# Editing a minibinder against a nucleotidyltransferase family protein

The target is a nucleotidyltransferase family protein from Gammaproteobacteria.

Target sequence: MNIACLLLAAGGSSRFGGRKQLACVGGKSMVQHTLEQLTPVFKQKLYTVIGAYRDEIRPVVNKYSYVIEHAGWEQGLGSSIAEGVNTITRHADYDGILIALADQVMVSQNDYLTLLDTFDGTQIVASSYSGKNAVPALFPAQYFPELQEFNSDSGARALLALHTNAVISVSLPQAETDIDTKQDLTEFTATASESGFLGEGSN

Starting binder: GPTRRTKRFTLPNGTKLTAELERDGGRVDAVAYPTSDPDNVLFTVRYEDEEFSVDIPEELLTDDNIRAVFAVMLLAASFAN

Predicted complex (target, then binder):
Amino acid sequence: MNIACLLLAAGGSSRFGGRKQLACVGGKSMVQHTLEQLTPVFKQKLYTVIGAYRDEIRPVVNKYSYVIEHAGWEQGLGSSIAEGVNTITRHADYDGILIALADQVMVSQNDYLTLLDTFDGTQIVASSYSGKNAVPALFPAQYFPELQEFNSDSGARALLALHTNAVISVSLPQAETDIDTKQDLTEFTATASESGFLGEGSN
Amino acid sequence: GPTRRTKRFTLPNGTKLTAELERDGGRVDAVAYPTSDPDNVLFTVRYEDEEFSVDIPEELLTDDNIRAVFAVMLLAASFAN
């Protein structure tokens, strides 16, 4: 099956700041670290949405991935997903798209491979942590129109909740962030926040 | 009094780490060590004024430890706010 990856780096860590994804450890930035986990899995089928701090992020991302510049990134995570899916589907035919976040630093190459190996071409494969389905999540092509039309602040989480019976859950506690842990009983379960992800673009 | 937090996590290589964070005003200091060996501090992270200071020996800059440092940086920035 032909699977693309959509990496969201447009403003997904606004509380942390998008530029903090460029902070370096051992000569490697956070966004570069995540791209290095994805590149062996997706190779030339990797697409990254950038928005906030795009002039600083673009040079790093462009070495690994197609770059999708999203001027409307302030509209929220859903708008970044919609723009990304629109660009990917115009570029090539895919059987599915895996949506990932740049700041989920504990997610490894093998974790992404597990999600791909679970994919049957018809069901959504979602990471599960803190009792919820979330990204990284792999959507089959039948859901691309919904992702393209889904421009709410809550991102992919609302779509995952809507289709719970069509989701295969893969336990991936390492994808959970501290903000998710700190807020998991209130904001994560309420889904009333502006975004559903640590590093969400909520400003 | 000062606010403290402890977070435990498992690296992809199976190593279990503990990070202890202390917040004092707008500054967060974090110390990370193997959960089974608390005297063996692997690295420290400070977050202050939207900047990070990281202290990790060069010989410990493995891919898994770099991942751990990023995780603790995210923890520290979150805890400061």

Every structure and every effect on binding described here is computed rather than measured.

## 1. Leu11Met, Leu61Thr, Phe70Trp

What happens when the starting binder, our baseline, takes Leu11Met in its first strand, Leu61Thr in a loop and Phe70Trp in its helix? The modelled interface deteriorates. Trp70 keeps phenylalanine's packing against target Val25, Ser29, Met30, His33 and Val105 and adds a hydrogen bond to the Ala23 backbone. However, the binder shifts, its Arg67 loses hydrogen bonds to the target backbone, and both leucine replacements give up packing.

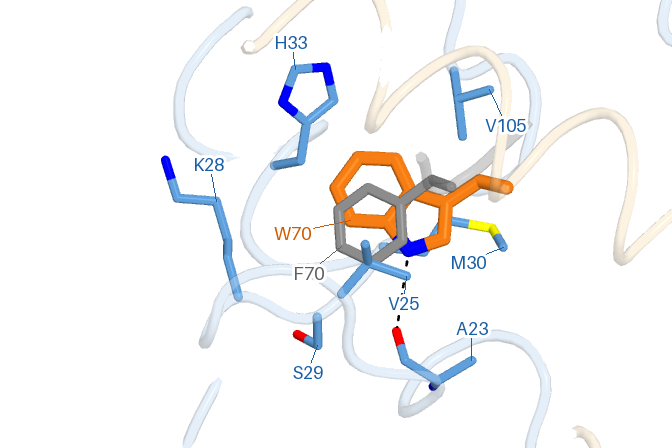
Phe70Trp near target Ala23, Met30 and His33, with the old side chain gray, the new one orange and target residues blue. Here and below, any dashes link polar atoms that lie close in one sampled model; the discussion ignores those that don't recur across predictions.

## 2. Arg5Lys, Glu50Asp

Do Arg5Lys in the first strand and Glu50Asp in a loop matter? Predicted binding is about the same. Both edits preserve charge, neither original residue has a steady target contact, and Asp50 only grazes target Lys20.

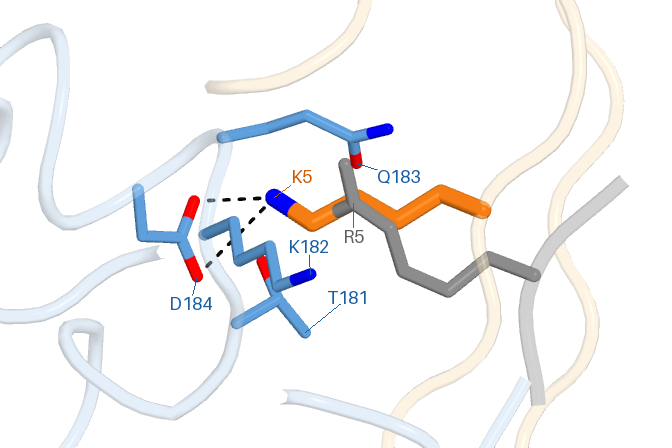
Arg5Lys with target Thr181, Lys182, Gln183 and Asp184.

## 3. Arg5Lys, Ser78Ala

What if Arg5Lys comes with the helix edit Ser78Ala? The pair is computed to be neutral, so the baseline stands. Ser78 only brushes target Asp178 and Lys182, so its hydroxyl probably contributes little. Ala78 and Lys5 make similarly faint contacts.

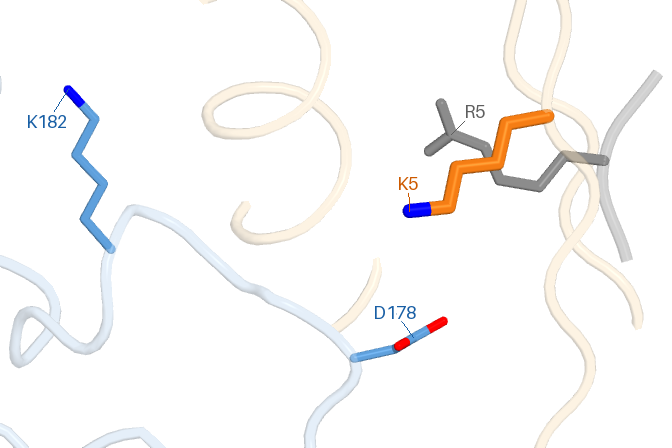
Arg5Lys with target Asp178 and Lys182.

## 4. Val69Met, Ala71Met

How does the helix respond to Val69Met and Ala71Met? This candidate is expected to be a weaker binder. Met69 meets target Val25 as valine did, while Met71 turns glancing contacts into packing against target Val105 and Met106 and reaches Thr177. The binder moves, but these contacts do not explain the loss.

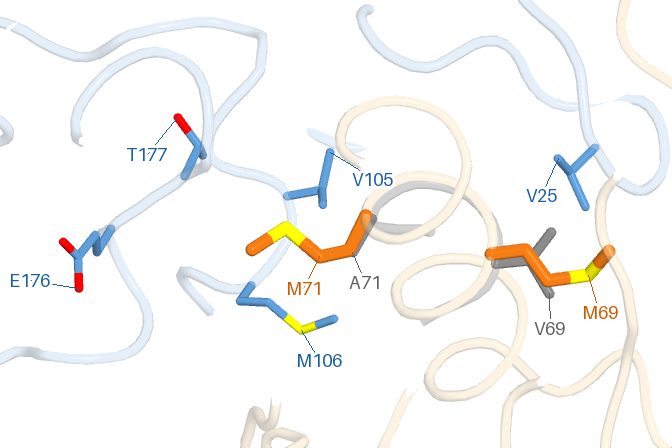
Ala71Met and Val69Met with target Val25, Val105, Met106 and Thr177.

## 5. Ile66Trp, Phe70Asn, Ser78Gln

What about Ile66Trp, Phe70Asn and Ser78Gln, all along the helix? The modelled interface deteriorates sharply. Trp66 and Gln78 both add packing and hydrogen bonds, yet Asn70 retains only target Met30 and Val105 from the ring's former partners. A small polar amide probably fills this largely hydrophobic site poorly, although the other edits may share the blame.

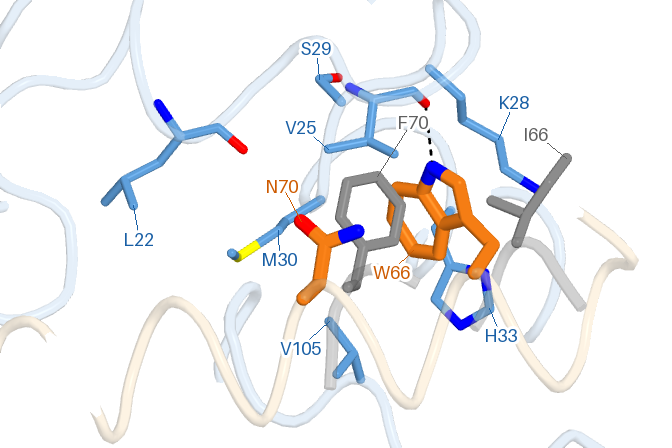
Phe70Asn and Ile66Trp with target Val25, Met30, His33 and Val105.

## 6. Phe9Gln, Phe70Met, Leu75Phe

Where do Phe9Gln in the first strand and Phe70Met and Leu75Phe in the helix lead? They are computed to be unfavorable. Each position keeps its partners, and Phe75 adds target Thr177. The contacts explain little, though the binder shifts and its Arg67 loses a hydrogen bond to target Val107.

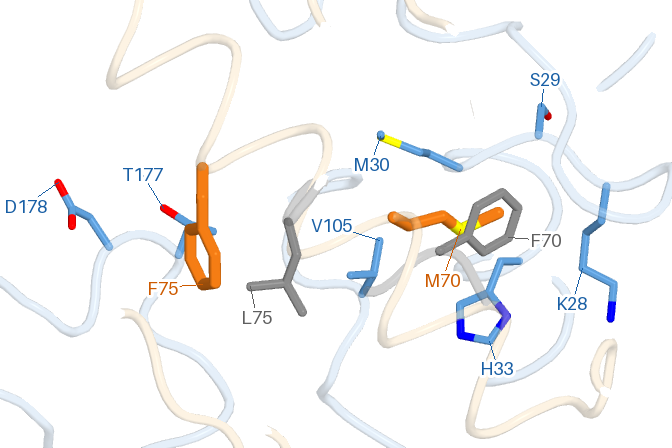
Phe70Met and Leu75Phe with target Met30, His33, Thr177 and Asp178.

## 7. Asp63Lys, Phe70Ala

What follows from the helix edits Asp63Lys and Phe70Ala? A much weaker binder is expected, and it cannot be placed reliably on the target. In the baseline, Asp63 forms a salt bridge with target Lys28. Reversing that charge could introduce repulsion, while alanine would leave the ring's site mostly empty.

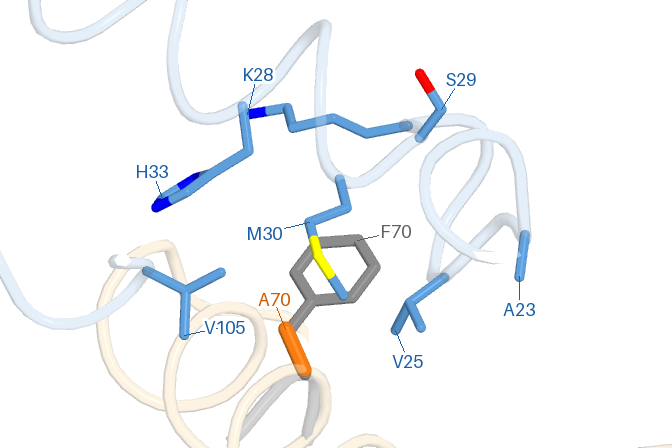
Phe70Ala laid onto the baseline pose, with target Val25, Met30 and His33.

## 8. Glu50Tyr, Asp63Ser, Arg67Asn

How do Glu50Tyr, Asp63Ser and Arg67Asn fare? The modelled interface worsens. From the helix, Arg67 hydrogen-bonds to target Gln37 and the backbone of Val105 and Val107, whereas the shorter Asn67 reaches only His33. Ser63 forfeits the salt bridge to target Lys28, and Tyr50's new contact with target Gly17 apparently cannot compensate.

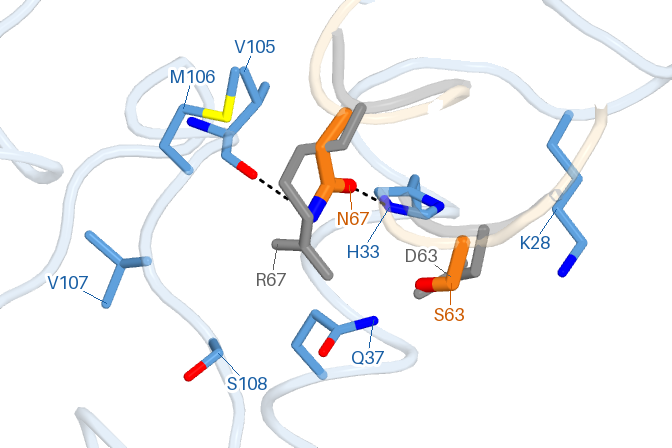
Arg67Asn and Asp63Ser with target Lys28, His33, Gln37 and Val107.

## 9. Phe70Tyr, Leu74Gly

And Phe70Tyr with Leu74Gly, one helical turn apart? They are computed to be strongly unfavorable, leaving the binder's placement uncertain. Glycine removes the side chain that rested against target Phe16 and Met30 and may loosen the helix. Tyrosine brings a hydroxyl that could be costly to bury.

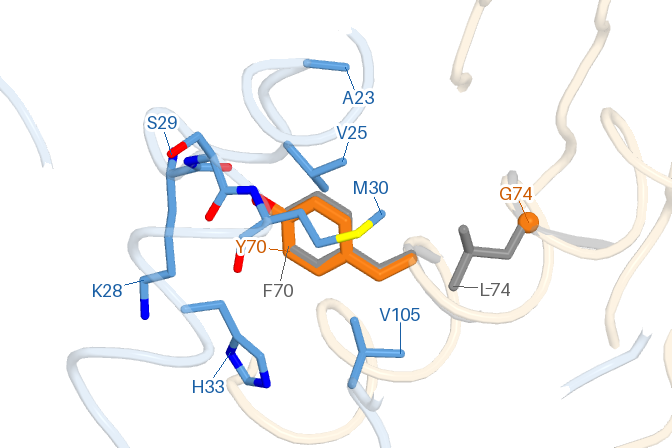
Phe70Tyr and Leu74Gly laid onto the baseline pose, with target Val25, Met30 and Val105.

## 10. Ala77Val, Ser78Arg

What do Ala77Val and Ser78Arg do near the helix's end? Predicted binding hardly changes. Val77 lies against target Phe16 as alanine did, and Arg78 replaces a faint contact with a salt bridge to target Asp178. A new charge pair need not bring a net gain, perhaps because both partners must shed water.

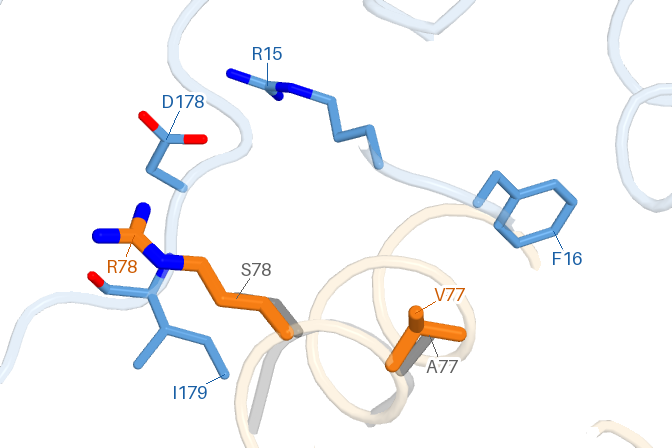
Ser78Arg and Ala77Val with target Phe16 and Asp178, the old binder laid onto the new pose.

## 11. Glu50Asp, Leu74Lys, Leu75Phe

Which way do Glu50Asp, Leu74Lys and Leu75Phe move the prediction? The candidate is expected to bind more weakly. Lys74 keeps leucine's partners and forms a salt bridge with target Asp103, while Asp50 pairs with target Lys20. However, position 75 lets go of target Asp178, and binder Ala77 leaves target Phe16. The lost packing may outweigh the new charge pairs.

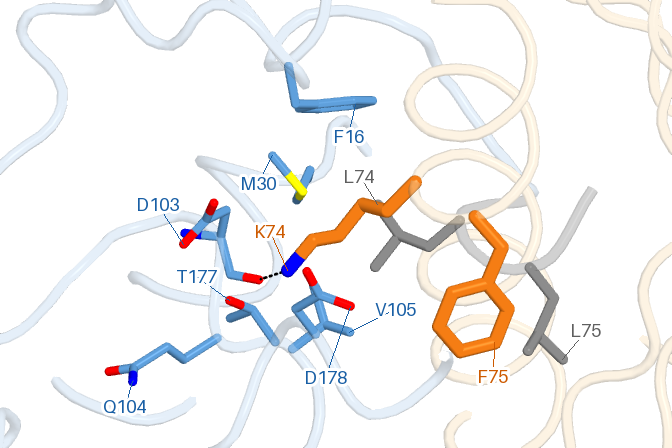
Leu74Lys and Leu75Phe with target Phe16, Met30, Asp103 and Asp178.

## 12. Ala71Phe, Ser78Arg

What if the helix carries Ala71Phe and Ser78Arg? The modelled interface improves, and this candidate becomes the baseline. Phe71 settles against target Val105 and Met106, which alanine scarcely reached. Arg78 forms a salt bridge with target Asp103 and hydrogen bonds with Thr177.

Since Arg78 brought no net gain alongside Val77, the ring is a plausible contributor. Yet Met71 reached the same hydrophobic patch in an unfavorable candidate, so shape or the accompanying edit probably matters too.

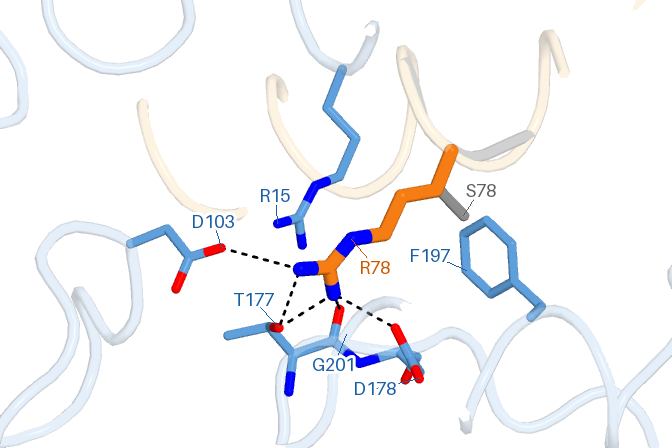
Ser78Arg with target Asp103, Thr177 and Asp178, the old binder laid onto the new pose.

## 13. Phe9Val, Met73Arg, Arg78Pro

How does this baseline take Phe9Val, Met73Arg and Arg78Pro? They are computed to be highly unfavorable, and no dependable binding arrangement emerges. Proline cannot reproduce Arg78's polar bonds and may distort the helix. Arg73 puts a charge where methionine met target Phe16 and Val25, and Val9 has less reach toward target Met106.

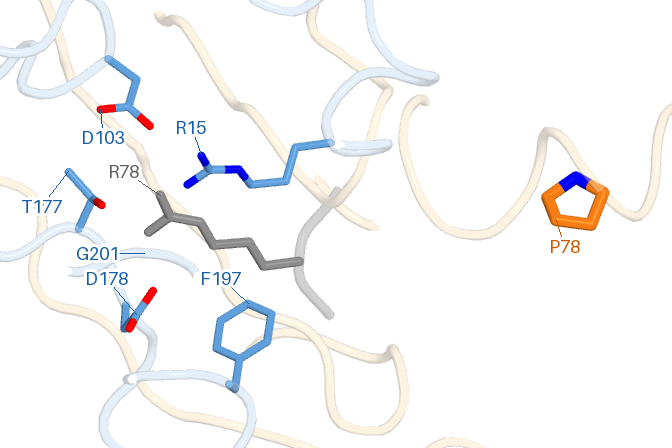
Arg78Pro laid onto the baseline pose, with target Asp103, Thr177 and Asp178.

## 14. Ser53Val, Val69Ala, Met73Gln

What comes of Ser53Val in the fifth strand with Val69Ala and Met73Gln in the helix? A stronger binder is expected, and all three edits join the baseline. Gln73 trades methionine's contacts for packing against target Leu22 and Ala23, plus a hydrogen bond to the Ala23 backbone. Ala69 still touches target Val25, and position 53 remains without a steady partner.

The new backbone bond may help, though no edit is tested alone. The gain comes even as binder Asp63 and Arg78 lose their salt bridges to target Lys28 and Asp103, respectively.

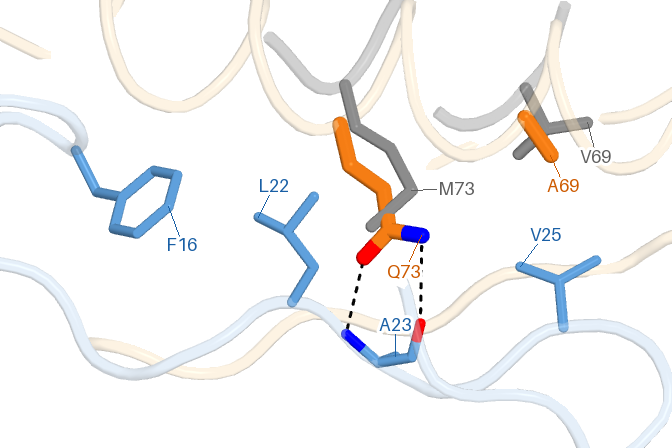
Met73Gln and Val69Ala with target Phe16, Leu22, Ala23 and Val25.

## 15. Asp63Leu, Phe70Gly, Ala80Trp

What should we expect from Asp63Leu, Phe70Gly and Ala80Trp, spread along the helix? Predicted binding is far weaker, with no trustworthy placement. Glycine removes the ring from its broad contact site, and leucine cannot make Asp63's hydrogen bond to target His33. Ala80 only skimmed target Arg19, and tryptophan's effect there is unclear.

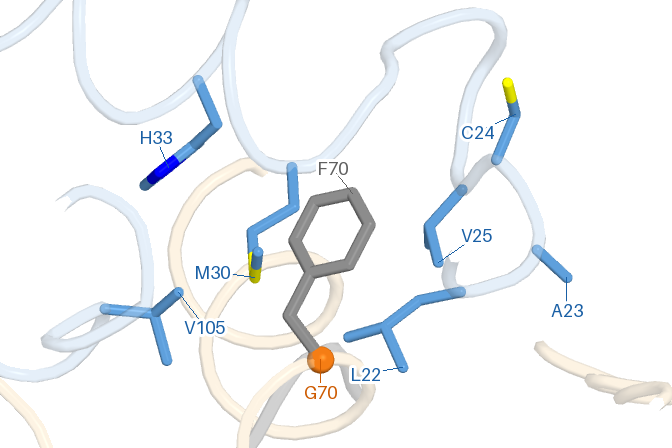
Phe70Gly laid onto the baseline pose, with target Leu22, Val25, Met30 and His33.

## 16. Thr6Trp, Leu75Ala

How about Thr6Trp in the first strand with Leu75Ala in the helix? The modelled interface deteriorates greatly. Thr6 rested against target Phe188, whereas Trp6 merely grazes target Asn203. Ala75 loses leucine's contact with target Ile179, and the binder shifts. Either too much bulk at 6 or too little at 75 could be responsible.

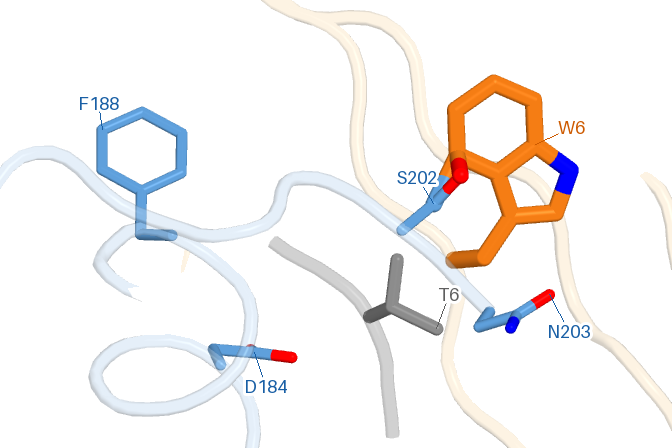
Thr6Trp with target Asp184, Phe188 and Asn203.

## 17. Phe52Trp, Phe70His

What happens when rings replace rings, with Phe52Trp in the fifth strand and Phe70His? The exchange is computed to be unfavorable. Trp52 keeps target Leu22 and adds Ala23. His70 gains a hydrogen bond to the backbone of target Lys28 but loses Leu22 and His33, and binder Arg67 loses its bond to target Val107. The smaller, more polar ring at 70 probably fits less well.

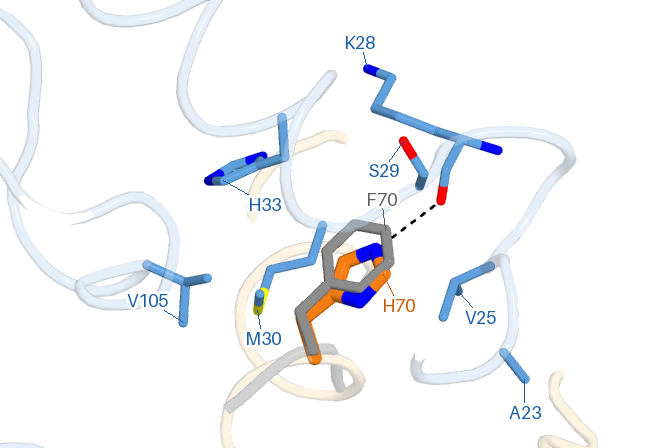
Phe70His with target Val25, Lys28, Met30 and His33.

## 18. Thr6Leu, Arg67Leu, Leu75Tyr

What is the effect of Thr6Leu, Arg67Leu and Leu75Tyr? This candidate is expected to be a much weaker binder. Leu67 preserves arginine's packing but none of its hydrogen bonds. Tyr75 swaps packing against target Ile179 for a hydrogen bond to Asp180, while Leu6 stays on target Phe188. Together with candidate 8, this suggests that arginine's polar tip matters, though binder Phe9 and Phe52 also lose contacts here.

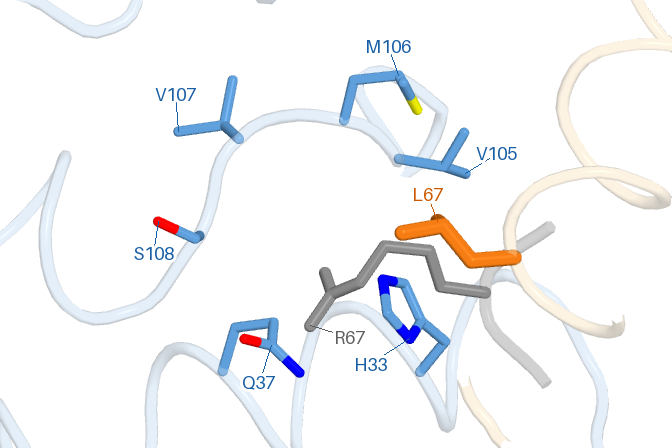
Arg67Leu with target His33, Gln37, Val105 and Val107.

## What does this target want from a binder?

The best design is candidate 14, which carries Ser53Val, Val69Ala, Ala71Phe, Met73Gln and Ser78Arg. Its interface is modelled with confidence, and it is predicted to bind far better than the start.

Final sequence: GPTRRTKRFTLPNGTKLTAELERDGGRVDAVAYPTSDPDNVLFTVRYEDEEFVVDIPEELLTDDNIRAAFFVQLLAARFAN

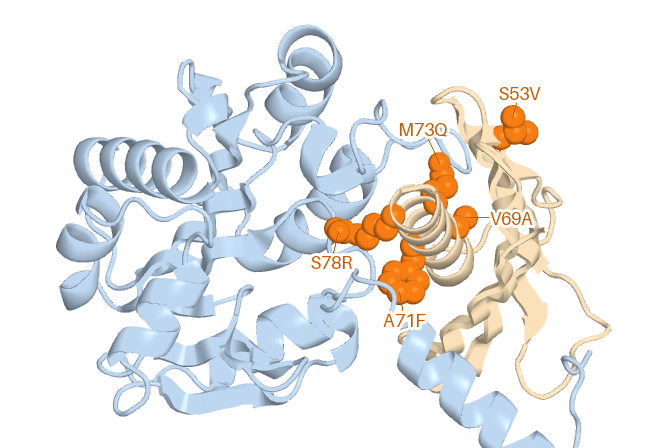
The final complex, with the target pale blue, the binder pale orange and side chains that differ from the start as orange spheres.

The predictions favor a helix with a hydrophobic center. Binder Phe70 sits among target Leu22, Val25, Met30, His33 and Val105. Around it, Phe71 covers target Val105 and Met106, Leu74 meets target Phe16 and Met30, and Leu75 reaches target Ile179. A small alanine suffices at binder position 69.

They also favor long polar side chains around that center, able to reach the target's backbone. Binder Arg67 bonds to target Val105 and Val107 as well as the Gln37 side chain, and Gln73 bonds to target Ala23. Arg78 ends up bonded to target Arg15 and Thr177 and paired with Asp178.

The predictions argue against replacing binder Phe70, Arg67, Leu74 or Leu75, against glycine or proline in the helix, and against giving up central packing for extra polar bonds. Because every candidate combines edits, these preferences for individual positions remain inferences.